The target, a transferase, had the sequence: MITEPDWNGRSSNPNGIVNIGENTKIRELVIINKPTEHETYIGNNCYLMNRCFVGHDCRIGNNVQLNPGCSVAGFVTINDYSCIGMNASIHQHSKIGKCCLIGAGSFFKGETPSGITWGGVPAKPIKVNNIGIERSDLSNNEKELIIHNAKLFIDRFKTSSNI

The starting design, a 93-residue minibinder, had the sequence: GEESRQRLIAQAENLINHYQDSMERGQDLFSPKEAEYYDQAAYYFERGDVANTGYYLARAFEEIDQEEYDDYAERFGFDFDNKQEFVDWLKSQ

A model of the two together, with the target as the first chain:
């Protein structure tokens, strides 16, 4: 169901659009908010499972899976091949890279590079998302770059958070 | 108990829907054996047969390795330590 946003008392932009790509499957009781600015965008070959919510002005890429009951707040970017786990919550303005997995029941806020599995409340990086990267249709060179950068990110997180 | 069976029913719905929707979108994510077991699980699920639903989901999960199980557990919120514990739980209902 495409509905009006009700965040901070703002209404939808009458000239804004909800754009949903080809082959995207939307299950029962999904709610997608109209934009407050220009566009709420969902790309191709996505899978929006039962009761998930997509907030106003989101940009969801291609081949993204939103699992049952997950909530994506307004102005969130989720890039290609990422998966939002069951009942996970994504804070407004968050930016999620390609091939990420936000674990079930997690609360994610902020930005993450590609290829990271996150979990917890608040979410923290857990590991390289090997399955998600391998199952993507990205080139082998891009997959290797994502894995390399994901390992570096996790190493830096461990170093900077050991206080 | 009844809480355990209700958990199975809820997870079965999510897993069977994920499988069926993947097949409808033409995704090649399931081996022939996995697909056979999911089709059987779906058949019994629609008829309220919890025991056979659990059994055939267990057979499907026996076809994947621990890394694939971990991905499912993160996606769908399984709280079992490993694949074998999940499989045993599915068969016990």
């Amino acid at each position: 169901m495409i509905t009006e946003p009700d965040w901070n008392g703002r209404s939808s932009n009458p000239n804004g659009i909800v754009n949903i790509g080809e082959n995207t499957k939307i299950r029962e009781l999904v709610i997608i908010n109209k934009p407050t600015e220009h566009e709420t965008y969902i790309g191709n070959n996505c899978y929006l499972m039962n009761r998930c919510f997509v907030g106003h002005d989101c940009r969801i890429g291609n081949n993204v899976q939103l699992n049952p009951g997950c909530s994506v707040a307004g102005f969130v970017t989720i890039n290609d091949y990422s998966c939002i786990g069951m009942n996970a919550s994504i804070h407004q303005h968050s930016k999620i890279g390609k091939c990420c997995l936000i674990g079930a029941g997690s609360f994610f806020k902020g930005e993450t590079p590609s290829g990271i599995t996150w979990g917890g409340v608040p979410a923290k990086p857990i590991k390289v998302n090997n399955i998600g990267i391998e199952r993507s249709d990205l080139s082998n060179n891009e997959k290797e770059l994502i894995i390399h950068n994901a390992k570096l990110f996790i190493d830096r997180f461990k170093t900077s958070s050991n206080i | 108990g009844e809480e355990s069976r209700q958990r199975l029913i809820a997870q079965a719905e999510n897993l069977i829907n994920h499988y069926q929707d993947s097949m409808e979108r033409g995704q090649d994510l399931f081996s022939p054996k996995e697909a056979e077991y999911y089709d059987q699980a779906a058949y019994y699920f629609e008829r309220g047969d919890v025991a056979n639903t659990g059994y055939y989901l267990a057979r499907a999960f026996e076809e994947i390795d621990q890394e694939e199980y971990d991905d499912y557990a993160e996606r769908f919120g399984f709280d079992f330590d490993n694949k074998q514990e999940f499989v045993d739980w599915l068969k016990s209902q």

The site consisted largely of target loops. Binder helix 1 lay against target K25, R27 and Y47, while helix 4 ran from target I131 and R135 past L101 to M86 and M49. All structures and binding outcomes here were computed, not measured. Each mutant was compared with the reference, the best design up to that point, and substitutions always refer to the binder.

The first mutant combined Q11→T, D21→E and E74→R. Q11 had no steady contact, D21 formed salt bridges with target K25 and R27 and hydrogen-bonded to Y47, and E74 lay against target L101 with a backbone hydrogen bond to A104. The combination was likely a large setback. No reliable pose emerged, leaving the cause uncertain, though a longer acid at 21 may have fitted its partners poorly.

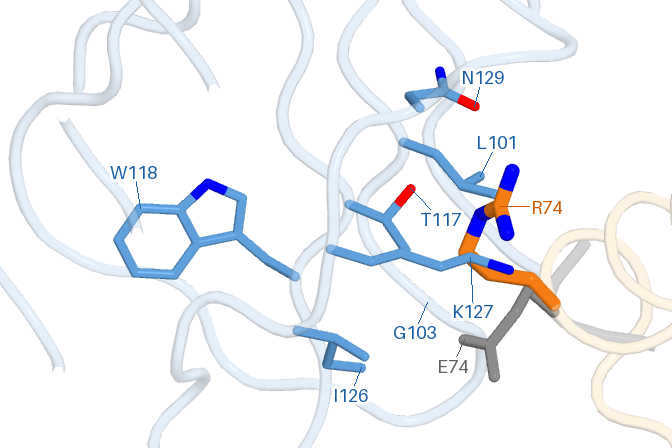
E74→R overlaid on the reference pose near target L101, G103 and K127, with the old side chain gray, the new one orange and target residues blue. Dashes in these pictures mark polar contacts in a single prediction; some don't hold up in repeat predictions, and the text doesn't count them.

E67→H and D71→L replaced two helix 4 acids that rested against target I131. They likely made a far looser binder, and the complex could not be modelled with confidence. Leucine might seem a natural partner for isoleucine, but target R135 was nearby, and the lost negative charge may have mattered more.

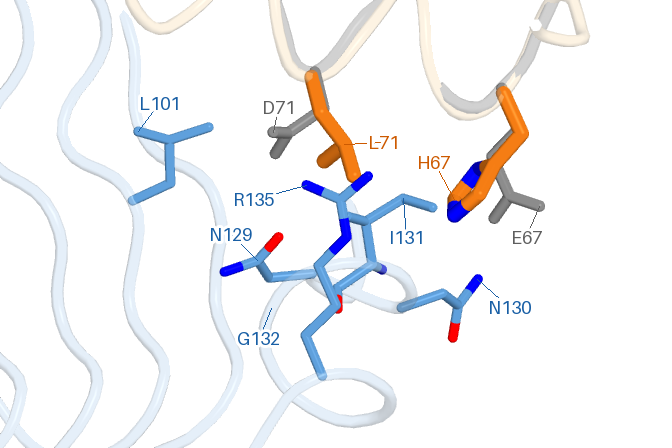
D71→L and E67→H overlaid on the reference pose near target N130, I131 and R135.

Next came R25→N with R75→K. R25 lay on target Y47, while R75 hydrogen-bonded to target Q65, rested on C83 and made backbone hydrogen bonds with N67 and M86. Predicted affinity fell sharply, and the binder's placement became uncertain. Lysine kept the charge at 75 but lacked arginine's broad hydrogen-bonding group, although the shortening at 25 could equally have been responsible.

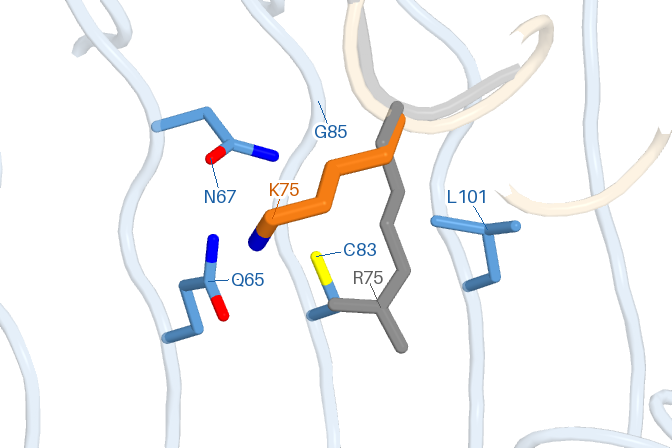
R75→K overlaid on the reference pose near target Q65, N67 and C83.

D21→N, R25→H and E68→K altered the acid paired with target K25 and R27, the arginine on target Y47, and the acid paired with target R135. Predicted affinity was compromised, again without a dependable pose. Neutralizing one acid and reversing another probably suited this positively charged surface badly.

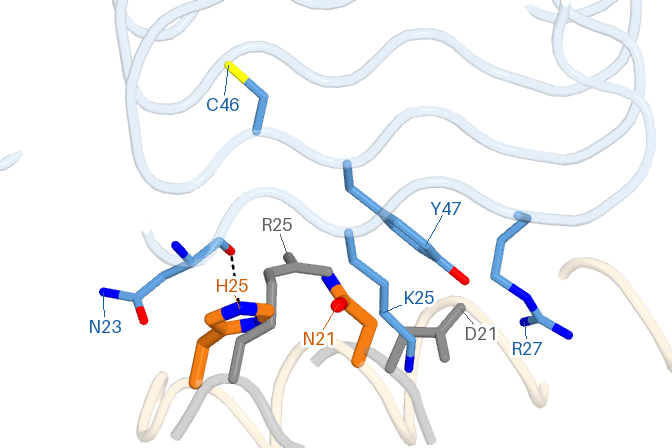
D21→N and R25→H near target K25, R27 and Y47.

D28→N changed a loop residue with no lasting target contact. The modelled interface bound no differently. N28 also stayed clear of the target, and binder R25 traded its contact with target Y47 for a hydrogen bond to the backbone of N45. The starting design remained the reference.

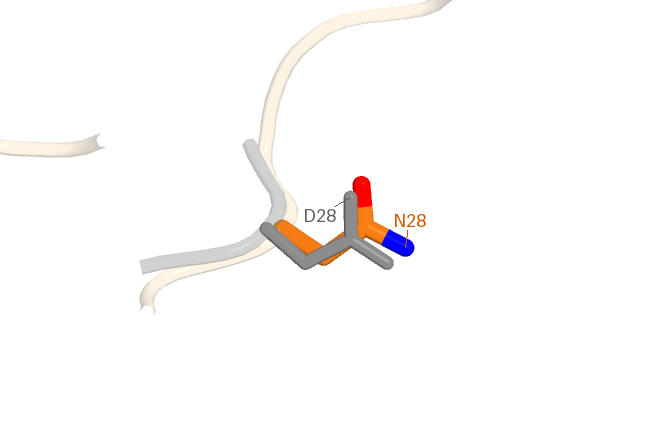
D28→N, with no target residue close enough to draw.

H18→W enlarged a helix 1 residue that only grazed target Y47, M49 and Q65. Binding was expected to increase. The tryptophan settled against target Y47 and hydrogen-bonded to Q65, suggesting that its larger ring reached a surface that histidine could hardly use. Binder R25 shifted just as it had with D28→N, so that movement was an unlikely explanation. This mutant became the reference.

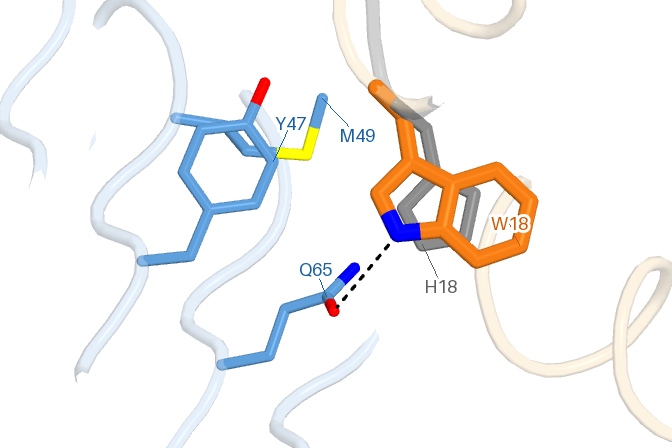
H18→W beside target Y47, M49 and Q65.

I64→L, E74→L and F78→L were tried together. The loop residues I64 and F78 had no steady contacts, whereas E74 lay on target L101 and G103 and bonded to A104 backbone to backbone. The set was likely an improvement. L74 kept the same contacts, L64 and L78 made none that lasted, and binder R25 returned to target Y47. Leucine plausibly suited the nonpolar patch better than a carboxylate, but its contribution was not isolated. All three substitutions were carried forward.

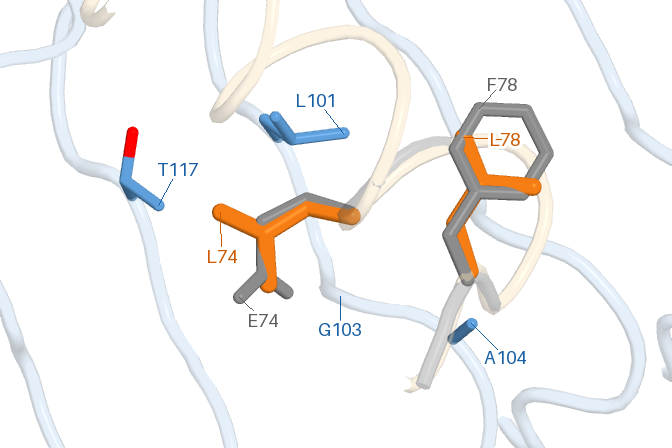
E74→L and F78→L, with target L101, G103, A104 and T117.

R25→F and F76→Y changed the arginine that now touched both target Y47 and the N45 backbone, and the phenylalanine resting on target M49. They likely loosened binding greatly. F25 lay against target N23, K25 and N45 but could not supply arginine's side-chain hydrogen bond. Y76 only skimmed M49 and its neighbours, perhaps because the added hydroxyl did not fit. Binder W18 also lost its hydrogen bond to target Q65, though it still touched that residue.

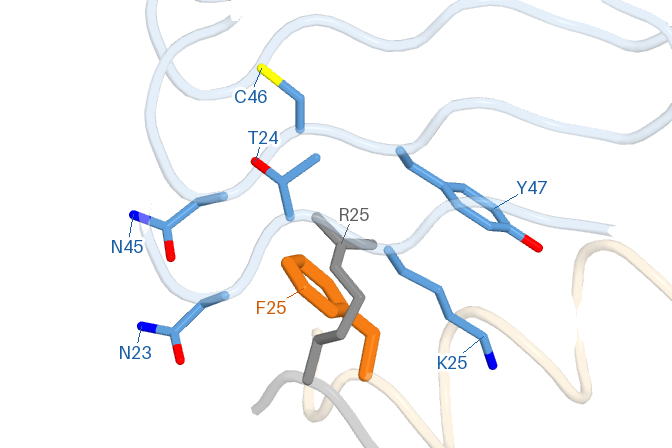
R25→F near target N23, K25, N45 and Y47.

The next mutant carried R25→L, E68→D and Y72→K. R25 contacted target N45 and Y47, E68 paired with target R135, and Y72 brushed the same arginine. Predicted affinity went down. D68 preserved the salt bridge, but K72 put a positive charge beside target R135, and L25 lay on target K25 and Y47 without bonding to N45. Repulsion and the missing hydrogen bond were both plausible causes.

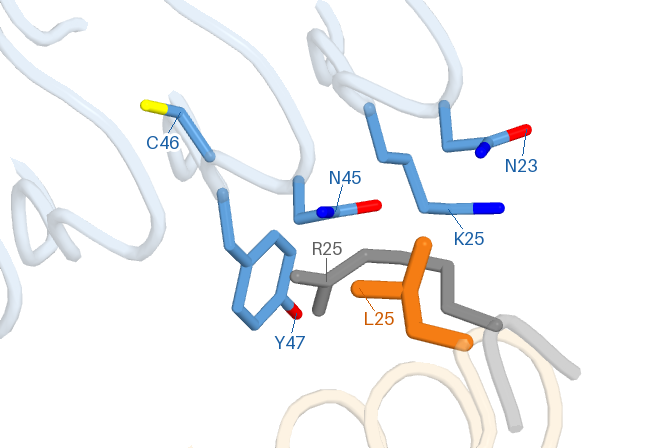
R25→L near target K25, N45 and Y47.

E67→Q and D71→V returned to the acids lying against target I131. Predicted affinity was severely compromised, and no trustworthy pose was found. As with histidine and leucine earlier, both charges had been removed. This suggested a need for an acid at one or both positions, although side-chain shape could also have explained it.

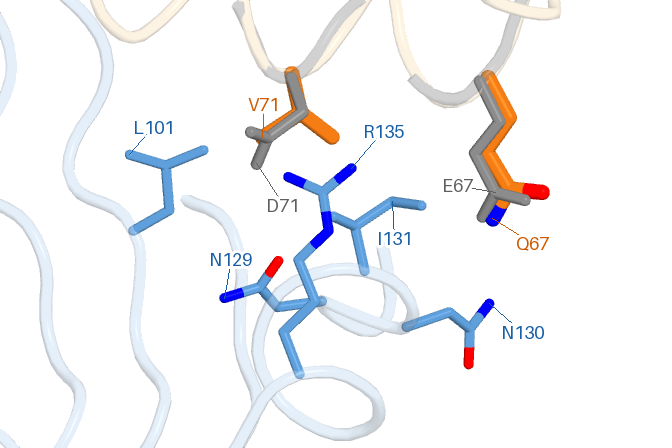
D71→V and E67→Q overlaid on the reference pose near target N130, I131 and R135.

D71→E, R75→A and F76→L affected the residues lying on target I131, C83 and M49, respectively, with R75 also making backbone bonds to target N67 and M86. The interface was predicted to bind far worse, and its geometry was left unresolved. Smaller side chains at 75 and 76 probably removed useful packing, so this result said little about glutamate at 71.

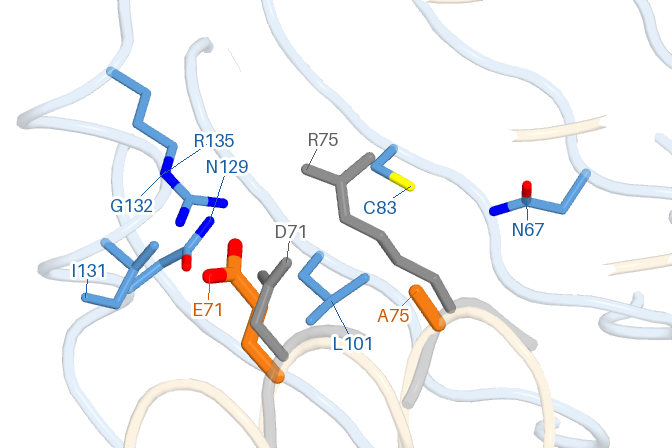
R75→A and D71→E near target N67, C83, L101 and I131.

M23→Q, F80→L and D88→N all changed residues without persistent target contacts. Binding was expected to stay level. The replacements made no steady contacts either, consistent with positions outside the interface, and they were not kept.

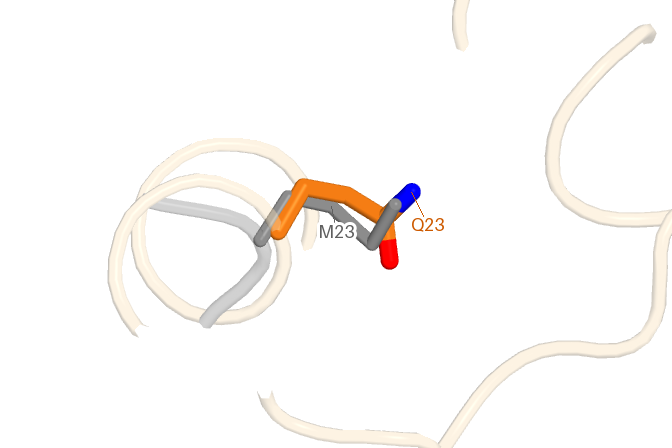
M23→Q, with no target residue within drawing range.

R75→P changed only the residue that rested on target C83 and made backbone bonds to N67 and M86. It was likely a major setback. Proline kept those contacts and added one with target L101, but binder N17 lost its packing on target R27 and its bond to Y47, and binder E68 lost its salt bridge to target R135. Proline's rigid ring and missing amide hydrogen may have distorted helix 4 and shifted the whole binder.

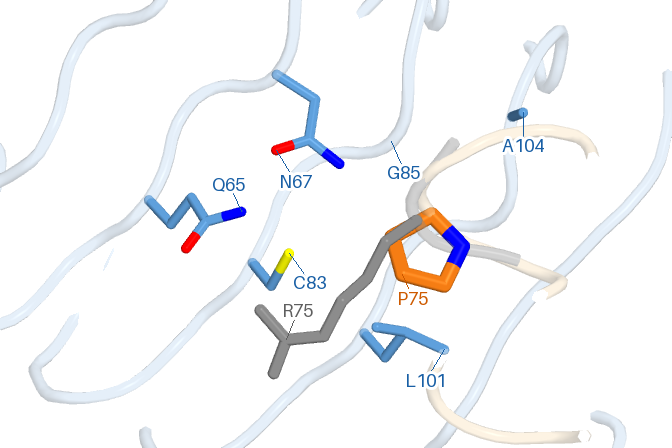
R75→P near target N67, C83 and L101.

D28→N was then paired with D79→G, both in loops and neither in steady contact with the target. The pair likely made a tighter binder. The new residues also stayed off the target, but binder R75 regained a hydrogen bond to target Q65 and F76 gained contact with target N67, while N17 packed less against target R27. Since D28→N alone had been neutral on an earlier reference, glycine may have helped by letting the end of helix 4 settle, though it was never tested alone. Both substitutions entered the reference.

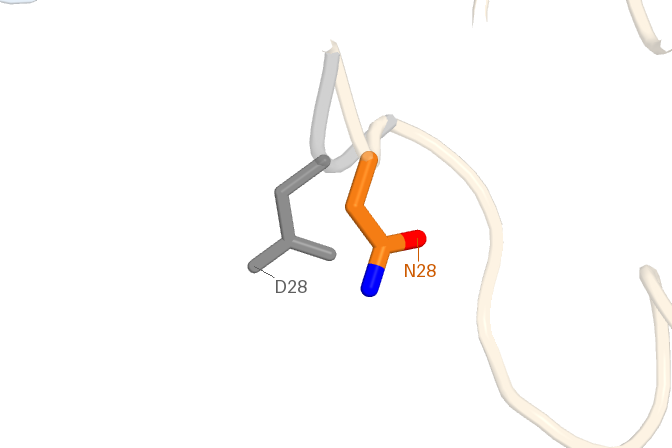
D28→N, with no target residue near enough to appear.

D70→E lengthened a helix 4 acid that scarcely reached target K127. Predicted affinity stayed the same. E70 did form a salt bridge with that lysine, but exposed ion pairs often repay little more than the cost of shedding water and ordering flexible side chains. The reference was unchanged.

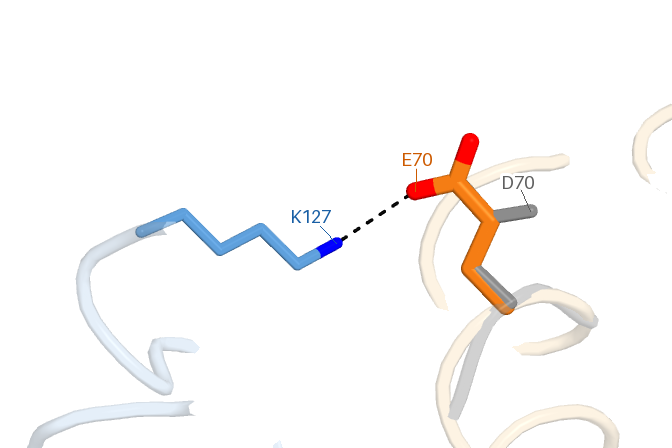
D70→E beside target K127.

Q11→E, D70→E and V87→A followed. Q11 lightly touched target M86, D70 was at the edge of reach of target K127, and V87 had no steady contact. Predicted affinity was unaltered. The salt bridge to K127 reappeared and binder E67 gained a hydrogen bond to target N130, while E11 and A87 made no lasting contacts. The added polar interactions apparently brought no net benefit, and the mutant was set aside.

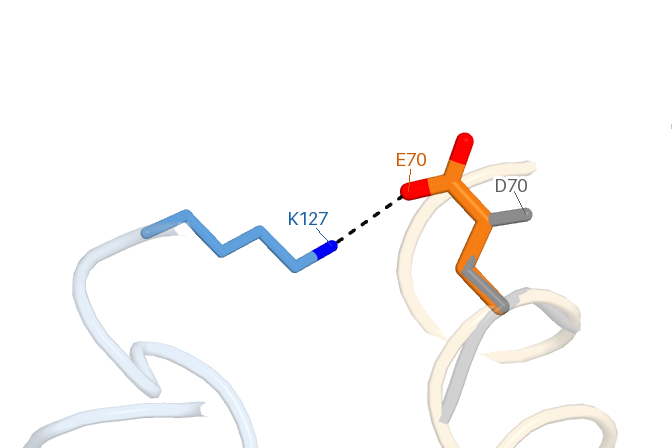
D70→E and its target neighbour K127.

A10→S added a hydroxyl to a helix 1 residue that did not steadily touch the target. It was likely a wash. The serine found no partner on the target either, and the reference stood.

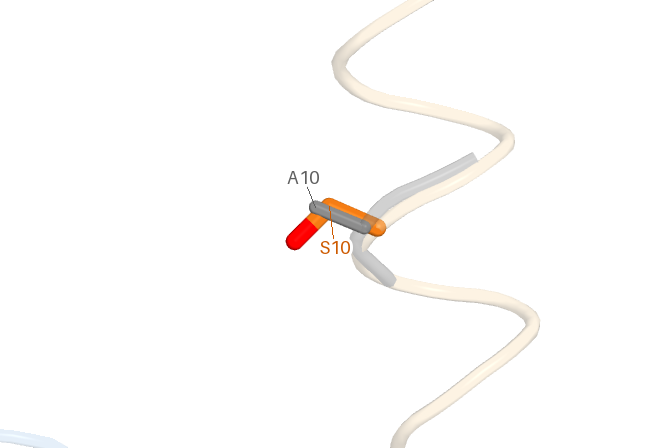
A10→S, with no target residue close enough to show.

The best design overall carried H18→W, D28→N, I64→L, E74→L, F78→L and D79→G. It had a confidently modelled interface and was predicted to bind far better than the start.

Its sequence was: GEESRQRLIAQAENLINWYQDSMERGQNLFSPKEAEYYDQAAYYFERGDVANTGYYLARAFEELDQEEYDDYALRFGLGFDNKQEFVDWLKSQ

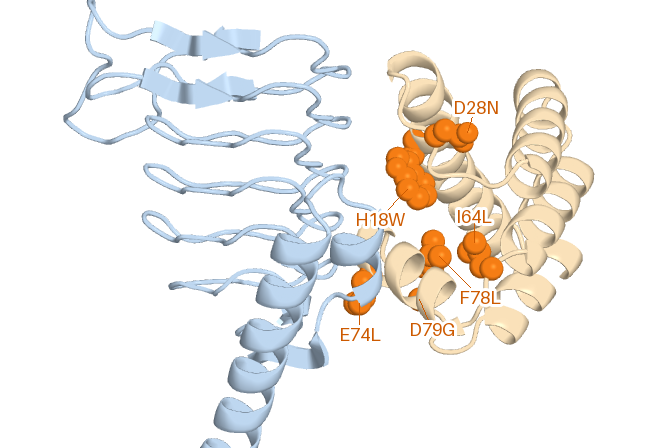
The whole final complex, with the target pale blue, the binder pale orange and side chains that differ from the start as orange spheres.

On helix 1, the predictions favored tryptophan at 18, reaching target Y47 and Q65, together with polar N17 and acidic D21 and E24 facing target K25 and R27. They also favored keeping R25, which could both lie on target Y47 and bond to the N45 backbone. On helix 4, they favored the acids E67, E68 and D71 around target I131 and R135, leucine at 74 against target L101 and G103, arginine at 75 by target Q65 and C83, and phenylalanine at 76 on target M49 and N67, with glycine at 79 in the following loop. Apart from W18 and R75, these preferences rested on modelled contacts and combined substitutions.

The predictions argued against proline at 75 and, less directly, against removing the interface acids, placing lysine near target R135, or replacing R25 or F76. An extra salt bridge to target K127 offered no predicted gain.